# Nanobody substitutions against Sedimenticola glutaredoxin

The target is glutaredoxin from Sedimenticola: MQIELFSSPGCGRCGETAALLEELVLDLDRADIHWRLVDVIEELDYAVALGVLATPAIAIGGRLVHTGAPGRRRLRELIEEAGDG

The starting nanobody, numbered sequentially along its chain: QVQLQESGGGLVQAGGSLRLSCAASGRTDDIYLMAWFRQTPGKEREFVAAIVWDDGKTLYADSVKGRLTISRGNAKNTVSLQMNVLKPDDTAVYYCAALAKEDENYMFYWGQGTQVTVSS

Computed backbone of the complex, before any changes:
């Protein structure tokens, strides 16, 4: 499972979301979960192709699943829904 | 809020040139970059070019390098796309985009698009 957090320079909510995601992935402790931070400036075409309208935004498995900064419960739900159990 | 208005689209013969312009209005002080994308029916929007507002650095898609040039326009808060040696494959709706800071987030803003048609 590949999780991508779309971020931009100076985005405060992106930093908050990155910290939350790091904590959650550590808590889940699954070898099959990987995540990366995507700088929308460096990958502008990819961000637009996925339909990113704002940062932060989250894609799982190459599909955009959330726009904005989710809470911990919502982020866990998104990850669990993508894993199908 | 940022509002974008494109102009300069039209019909041109292959090998010809066209200059697109985009004017930004509203909260323009927080624009980080402006960009051009294009889209043909049934396909996803394709990146064309971008210019970073602070330092003027430019980025181009490989498919347009050497033929299309993004620059800041003469008027305040404008960008231009100079299009040379146009090919039928360049036919598309061209969209102006801006990435701007809003509170602690960044938002993409989009214009309405302008049609460019290149005939053989």
């Amino acid at each position: 499972m590949q999780i991508e957090l779309f971020s931009s320079p100076g985005c405060g909510r992106c930093g908050e979301t990155a910290a939350l995601l790091e904590e959650l992935v550590l808590d889940l402790d699954r070898a099959d979960i990987h995540w990366r931070l995507v700088d929308v400036i460096e990958e502008l075409d990819y961000a637009v192709a996925l339909g990113v309208l704002a940062t932060p935004a989250i894609a799982i498995g190459g599909r955009l699943v959330h726009t904005g900064a989710p809470g911990r419960r919502r982020l866990r739900e998104l990850i669990e829904e993508a894993g199908d159990g | 809020q940022v509002q974008l208005q494109e102009s300069g689209g039209g019909l041109v013969q292959a090998g010809g040139s066209l200059r697109l312009s985009c004017a930004a209005s509203g909260r323009t002080d927080d624009i980080y970059l402006m960009a051009w994308f294009r889209q043909t029916p049934g396909k996803e929007r394709e990146f064309v070019a971008a210019i970073v507002w602070d330092d003027g650095k430019t980025l181009y898609a490989d498919s347009v390098k050497g033929r299309l040039t993004i620059s800041r326009g003469n008027a305040k808060n404008t960008v231009s796309l100079q299009m040379n040696v146009l090919k039928p494959d360049d036919t598309a709706v061209y969209y102006c985009a801006a990435l701007a800071k809003e509170d602690e987030n960044y938002m993409f803003y989009w214009g309405q698009g302008t049609q460019v048609t290149v005939s053989s």

All structures and binding effects here are model predictions, so experiments might show something different.

## Mutant 1

How does Lys57Arg/Asn105Gly/Tyr106Gly compare with the starting nanobody?

Prediction: It ranks higher and becomes the template, the design on which further substitutions are made. In CDR2, Arg57 forms a salt bridge with target Glu42, where lysine has no steady contact. In CDR3, the glycines give up packing against target Ser8, Pro9, Cys11 and Arg13, but Gly106 retains a backbone hydrogen bond to target Thr55 and adds another. No single substitution can take the credit.

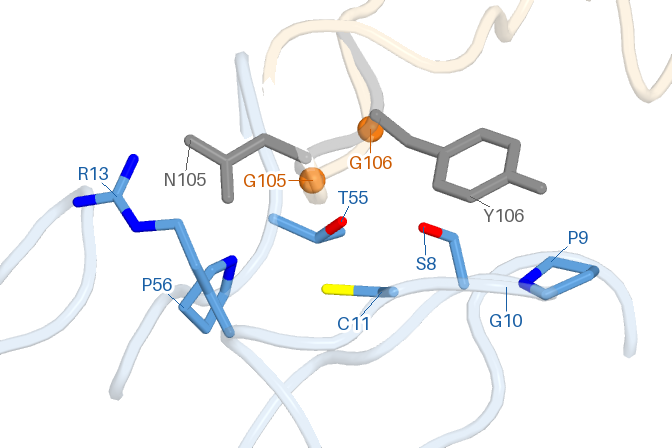
Tyr106Gly and Asn105Gly, old side chains in gray and new in orange, with target Ser8, Pro9, Cys11, Arg13 and Thr55 in blue. These views use one predicted model apiece and draw its polar contacts as dashes; the description keeps to bonds found in a majority of the models.

## Mutant 2

What does Gly105Lys/Gly106Glu do in CDR3?

Prediction: It is predicted to diminish binding greatly. Lys105 only grazes the target, while Glu106 adds hydrogen bonds to target Ser8 and Gly10 but loses one to Thr55. Long, charged side chains may fit poorly where the loop lies so close to the target.

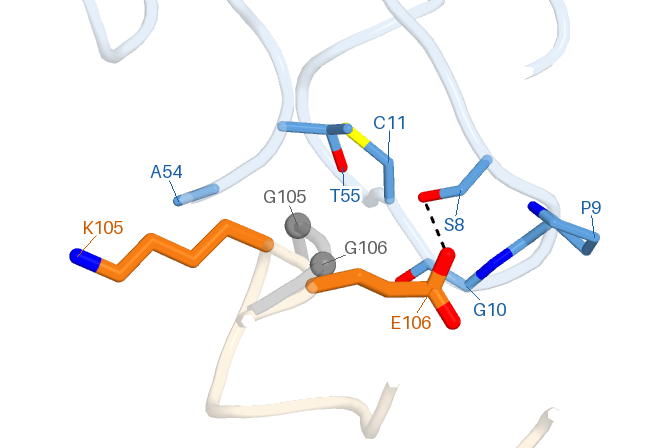
Gly106Glu and Gly105Lys beside target Ser8, Gly10 and Thr55.

## Mutant 3

How does Leu33Phe/Gly106Tyr/Phe108Met fare?

Prediction: It ranks lower than the template. In CDR3, Met108 holds target Leu53 but loses the phenyl ring's contacts with target Leu44, Val48 and Val52, and Tyr106 drops a hydrogen bond to target Thr55. These losses may outweigh gains such as CDR1 Phe33 reaching target Val40.

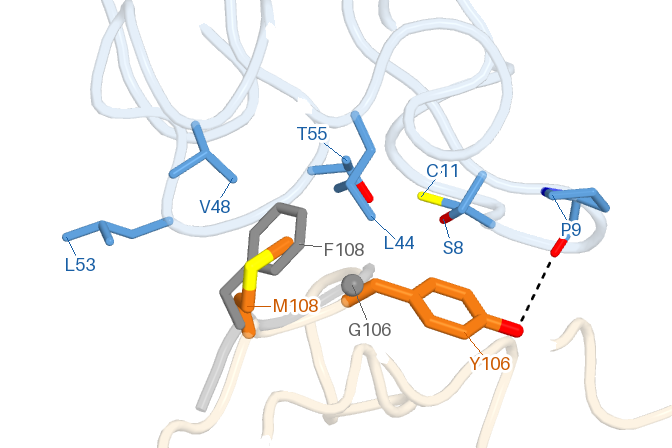
Phe108Met and Gly106Tyr with target Leu44, Val48, Leu53 and Thr55.

## Mutant 4

What follows from Leu99Tyr/Met107Pro in CDR3?

Prediction: This mutant is far less likely to bind, by the model. In the template, Leu99 brushes target Ser8, Val40 and Ile41, and Met107 rests against target Ala54. The mutant cannot be placed reliably, so its contacts offer no explanation. Proline might distort the hydrogen-bonded backbone on either side, or tyrosine might crowd the interface.

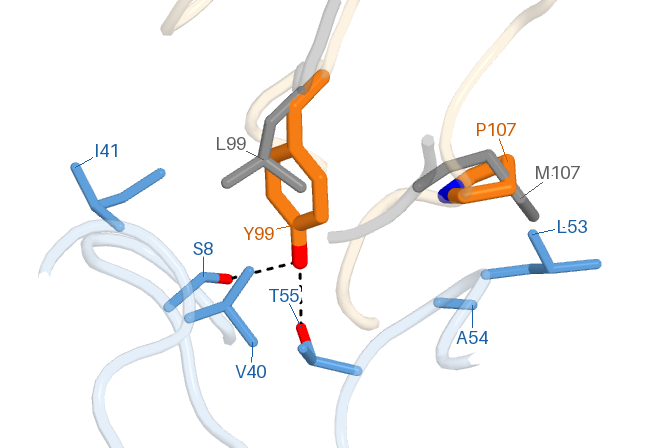
Leu99Tyr and Met107Pro near target Ser8, Val40, Ile41 and Ala54.

## Mutant 5

What is the effect of Tyr32Ile in CDR1?

Prediction: It is predicted to boost binding, and Ile32 joins the template. Tyrosine lies against target Pro9 and hydrogen-bonds to its backbone. Isoleucine forfeits that bond but touches both Pro9 and Ile41 of the target, suggesting that it fits this nonpolar pair better.

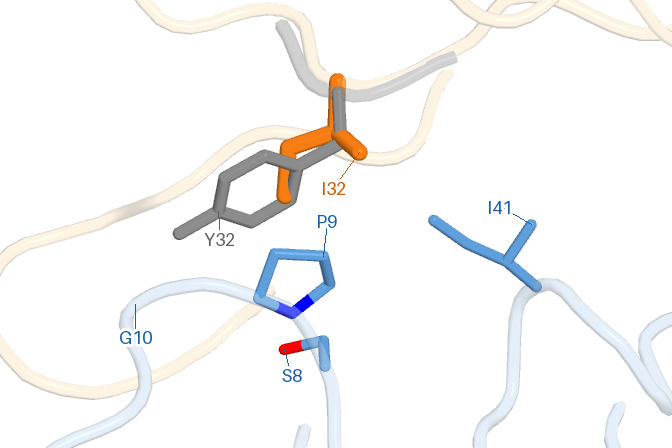
Tyr32Ile with target Pro9 and Ile41.

## Mutant 6

How does Met34Arg in CDR1 compare with the template?

Prediction: It ranks about the same and is not kept. Neither side chain makes a lasting contact with the target, which probably explains why the added charge matters little.

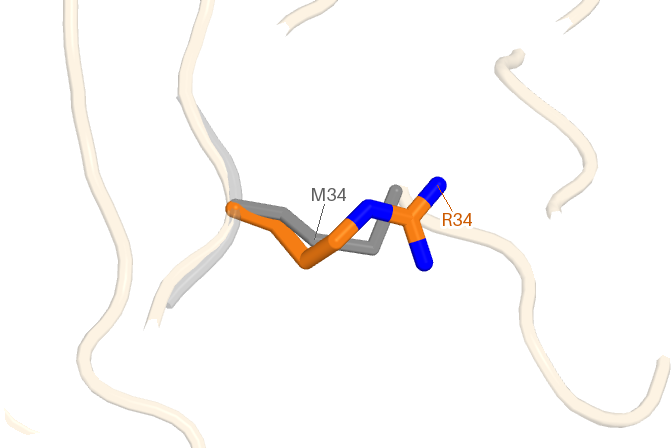
Met34Arg, with no target residue near enough to draw.

## Mutant 7

What happens with Leu33Phe/Arg57Lys?

Prediction: The pair is computed to be very unfavorable. Phe33 meets target Ile41 and Leu44 just as leucine does, while Lys57 loses the salt bridge to target Glu42. That loss is a plausible cause, though the ring's bulk may also contribute.

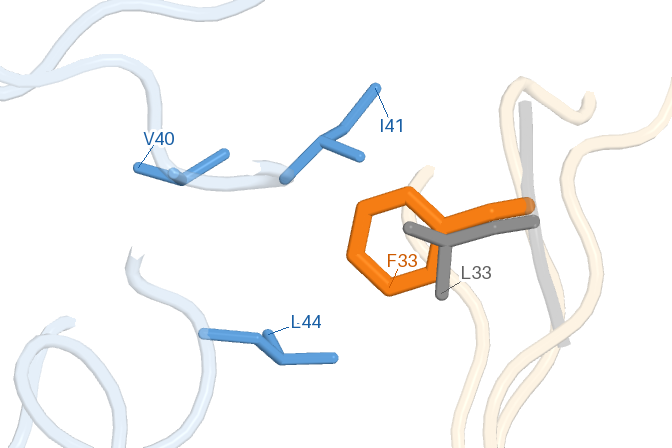
Leu33Phe beside target Val40, Ile41 and Leu44.

## Mutant 8

Where does Ile32Val/Leu33Trp/Gly106Asn rank?

Prediction: It ranks far lower. The shorter Val32 no longer reaches target Ile41, and Trp33 finds no new partners. Asn106 hydrogen-bonds to target Ser8 and Thr55, but binder Glu104 and Met107 lose contact with target Arg13 and Ala54, respectively, hinting at a poorly seated CDR3.

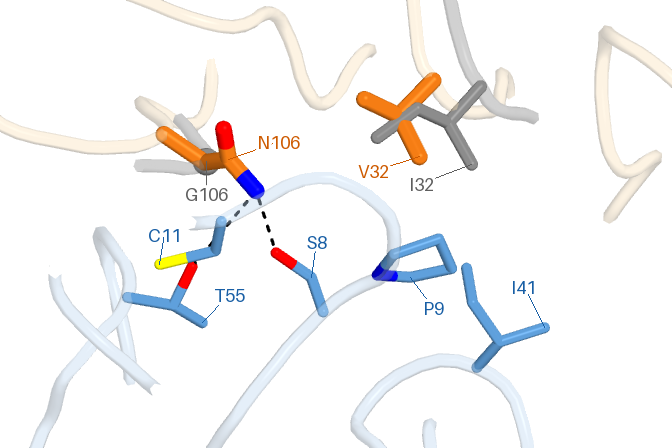
Gly106Asn and Ile32Val with target Ser8, Pro9, Ile41 and Thr55.

## Mutant 9

What does Gly106Ser do?

Prediction: Serine is predicted to be tolerated, with no clear gain, so glycine stays. Ser106 preserves both backbone hydrogen bonds to target Thr55, and its small hydroxyl side chain bonds to target Ser8 and Thr55. Lost packing elsewhere, including binder Met107 against target Ala54, may offset these additions.

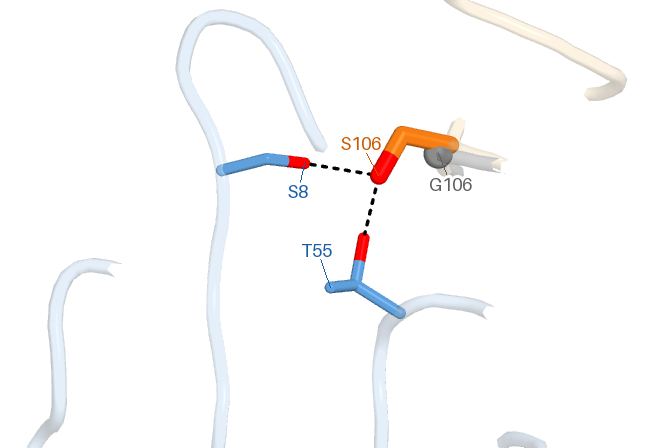
Gly106Ser beside target Ser8 and Thr55.

## Mutant 10

How does Lys101Ser in CDR3 fare?

Prediction: It is computed to be roughly neutral and is not carried forward. Lysine leans on target Gly10, whereas serine only skims target Pro9, so the lysine contact appears dispensable.

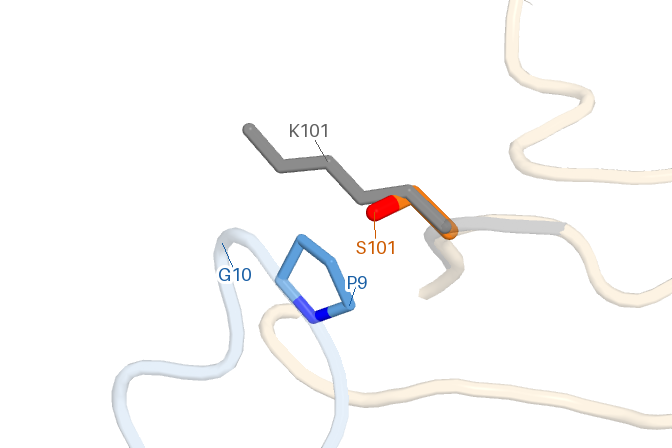
Lys101Ser near target Pro9 and Gly10.

## Mutant 11

What is the effect of Gly106Arg?

Prediction: It is predicted to be severely damaging. Arg106 keeps the bonds to target Thr55 and adds others to target Ser8, Pro9 and Gly10. However, binder Ile32 loses target Pro9, and binder Lys101 loses target Gly10. Accommodating a large, charged group probably costs more than the new hydrogen bonds return.

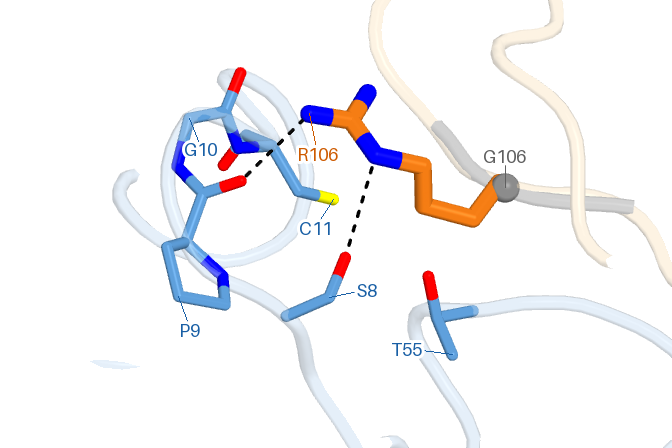
Gly106Arg with target Ser8, Pro9, Gly10, Cys11 and Thr55.

## Mutant 12

How does Ile32Phe compare?

Prediction: By the model, this mutant is less likely to bind. Phe32 keeps target Pro9 but misses target Ile41, much like the tyrosine replaced in mutant 5. A branched aliphatic side chain seems to span the pair better than a flat ring.

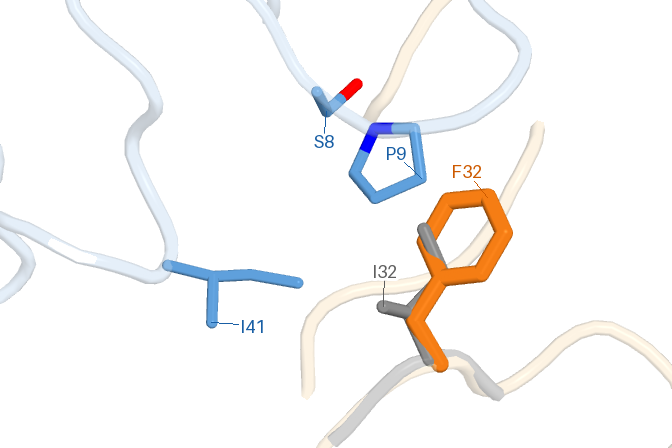
Ile32Phe beside target Ser8, Pro9 and Ile41.

## Mutant 13

What follows from Arg57Lys/Glu104Tyr/Gly105Pro?

Prediction: Together they are predicted to diminish binding sharply. Lys57 retains the salt bridge to target Glu42 this time, which points toward CDR3. There, Tyr104 trades backbone hydrogen bonds with target Gly12 and Arg13 for packing against target Ala54 and Thr67. Pro105 settles against target Cys11, and its rigid ring may reshape the loop.

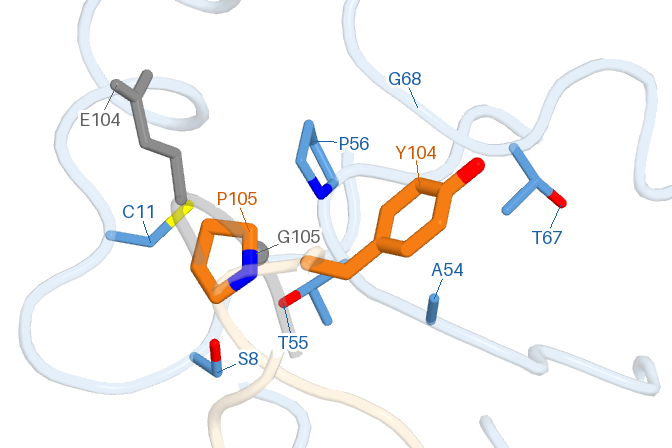
Glu104Tyr and Gly105Pro near target Cys11, Ala54 and Thr67, with the old binder overlaid on the new pose.

## Mutant 14

Where does Ile32Phe/Gly106Phe rank?

Prediction: It ranks much lower than the template. Phe32 touches target Ile41 but loses Pro9, while Phe106 lies against target Ser8 and Pro9 with its bonds to Thr55 intact. The drop exceeds that for Ile32Phe alone, suggesting an added penalty for bulk at binder position 106.

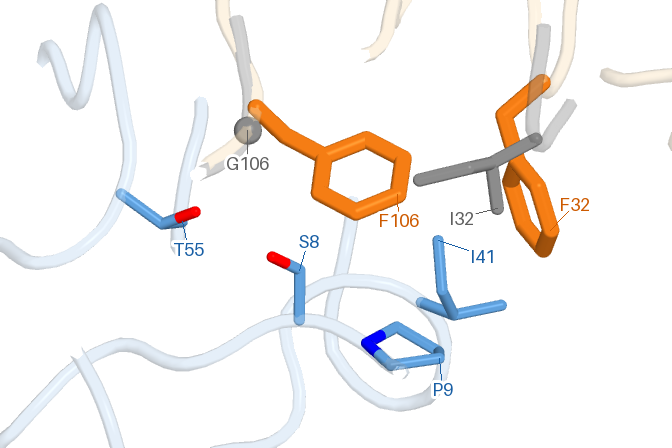
Gly106Phe and Ile32Phe with target Ser8, Pro9, Ile41 and Thr55.

## Mutant 15

What happens with Gly106Phe/Phe108Gly?

Prediction: The exchange is computed to be highly unfavorable. Gly108 loses the packing against target Leu44, Val52 and Leu53, along with the backbone bond to Leu53. Phe106 reaches target Val40 and Ile41 but no longer hydrogen-bonds to target Thr55. The nanobody shifts, plausibly because both CDR3 anchors are gone.

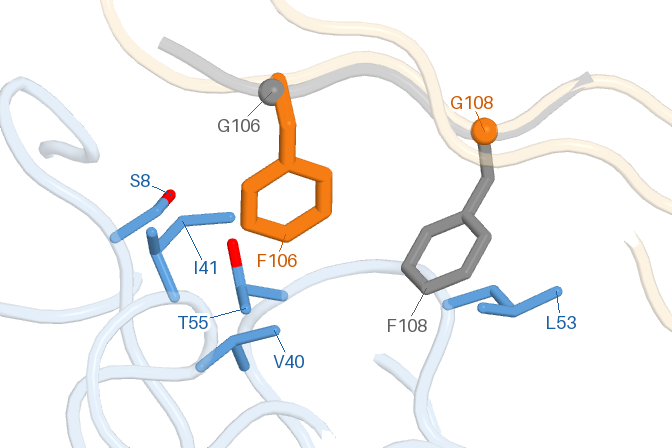
Gly106Phe and Phe108Gly near target Val40, Ile41, Leu53 and Thr55, with the old binder overlaid on the new pose.

## Mutant 16

What does Lys101Arg do?

Prediction: It ranks about level with the template, which stays unchanged. Like serine, arginine gives up target Gly10 and only brushes target Pro9, again suggesting that this side chain contributes little.

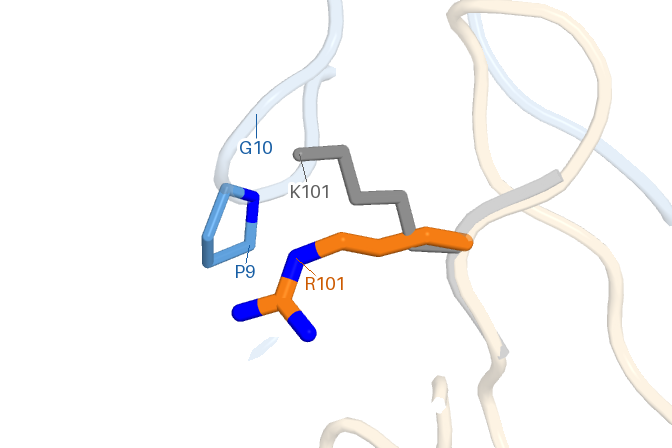
Lys101Arg near target Pro9 and Gly10.

## Mutant 17

How does Trp53Ile/Glu104Gly fare?

Prediction: The pair is predicted to be advantageous, and both substitutions are kept. Binder position 53, in CDR2, has no steady target contact before or after. Gly104 stops packing against target Arg13 but retains the backbone bonds to target Gly12 and Arg13, while binder Phe108 gains target Val40. Removing glutamate may ease repulsion from target Glu16, which lies near it in the starting design, but neither substitution is tested alone.

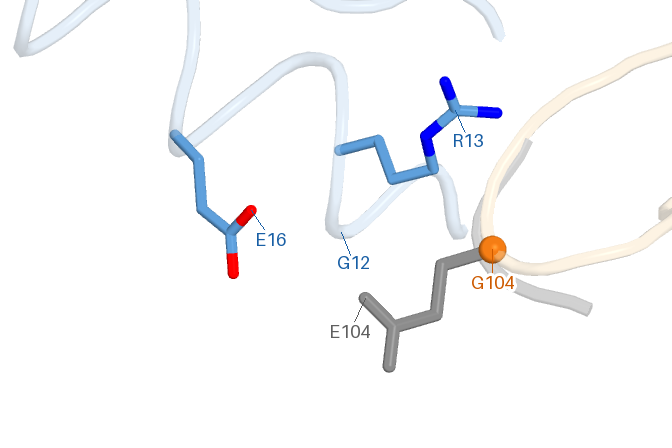
Glu104Gly with target Gly12, Arg13 and Glu16.

## What this target wants from a binder

Mutant 17 is the best design overall and ranks far higher than the start. It carries Tyr32Ile/Trp53Ile/Lys57Arg/Glu104Gly/Asn105Gly/Tyr106Gly.

Final sequence: QVQLQESGGGLVQAGGSLRLSCAASGRTDDIILMAWFRQTPGKEREFVAAIVIDDGRTLYADSVKGRLTISRGNAKNTVSLQMNVLKPDDTAVYYCAALAKEDGGGMFYWGQGTQVTVSS

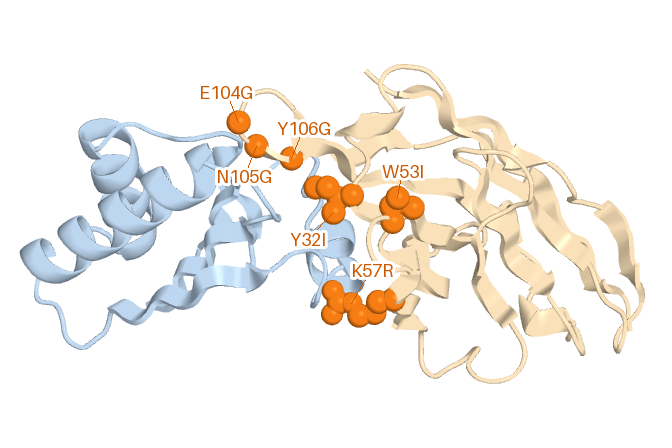
The final complex, with the target in pale blue, the binder in pale orange and side chains that differ from the start as orange spheres.

The predictions favor a CDR3 that meets the target through its backbone: Gly104 bonds to target Gly12 and Arg13, Gly106 to target Thr55, and Phe108 to target Leu53. Glycines at binder positions 104 to 106 appear to suit this close approach, and serine is tolerated at 106.

They also favor nonpolar cover for the target's hydrophobic surface. Binder Phe108 spans target Val40, Leu44, Val52 and Leu53, with binder Leu33, Met107 and the framework residues Phe37, Phe47 and Trp110 extending the patch. Isoleucine is preferred to an aromatic ring at binder position 32, although only its contact with target Pro9 persists in the final model. Binder Arg57 pairs with target Glu42 more consistently than lysine does, while the substitutions tried at binder positions 34 and 101 matter little.

The predictions argue against bulk or charge at binder position 106, even when it adds hydrogen bonds. Aromatics at 33, proline at 105 or 107, and replacement of Phe108 also look best avoided, though that evidence comes only from combined substitutions.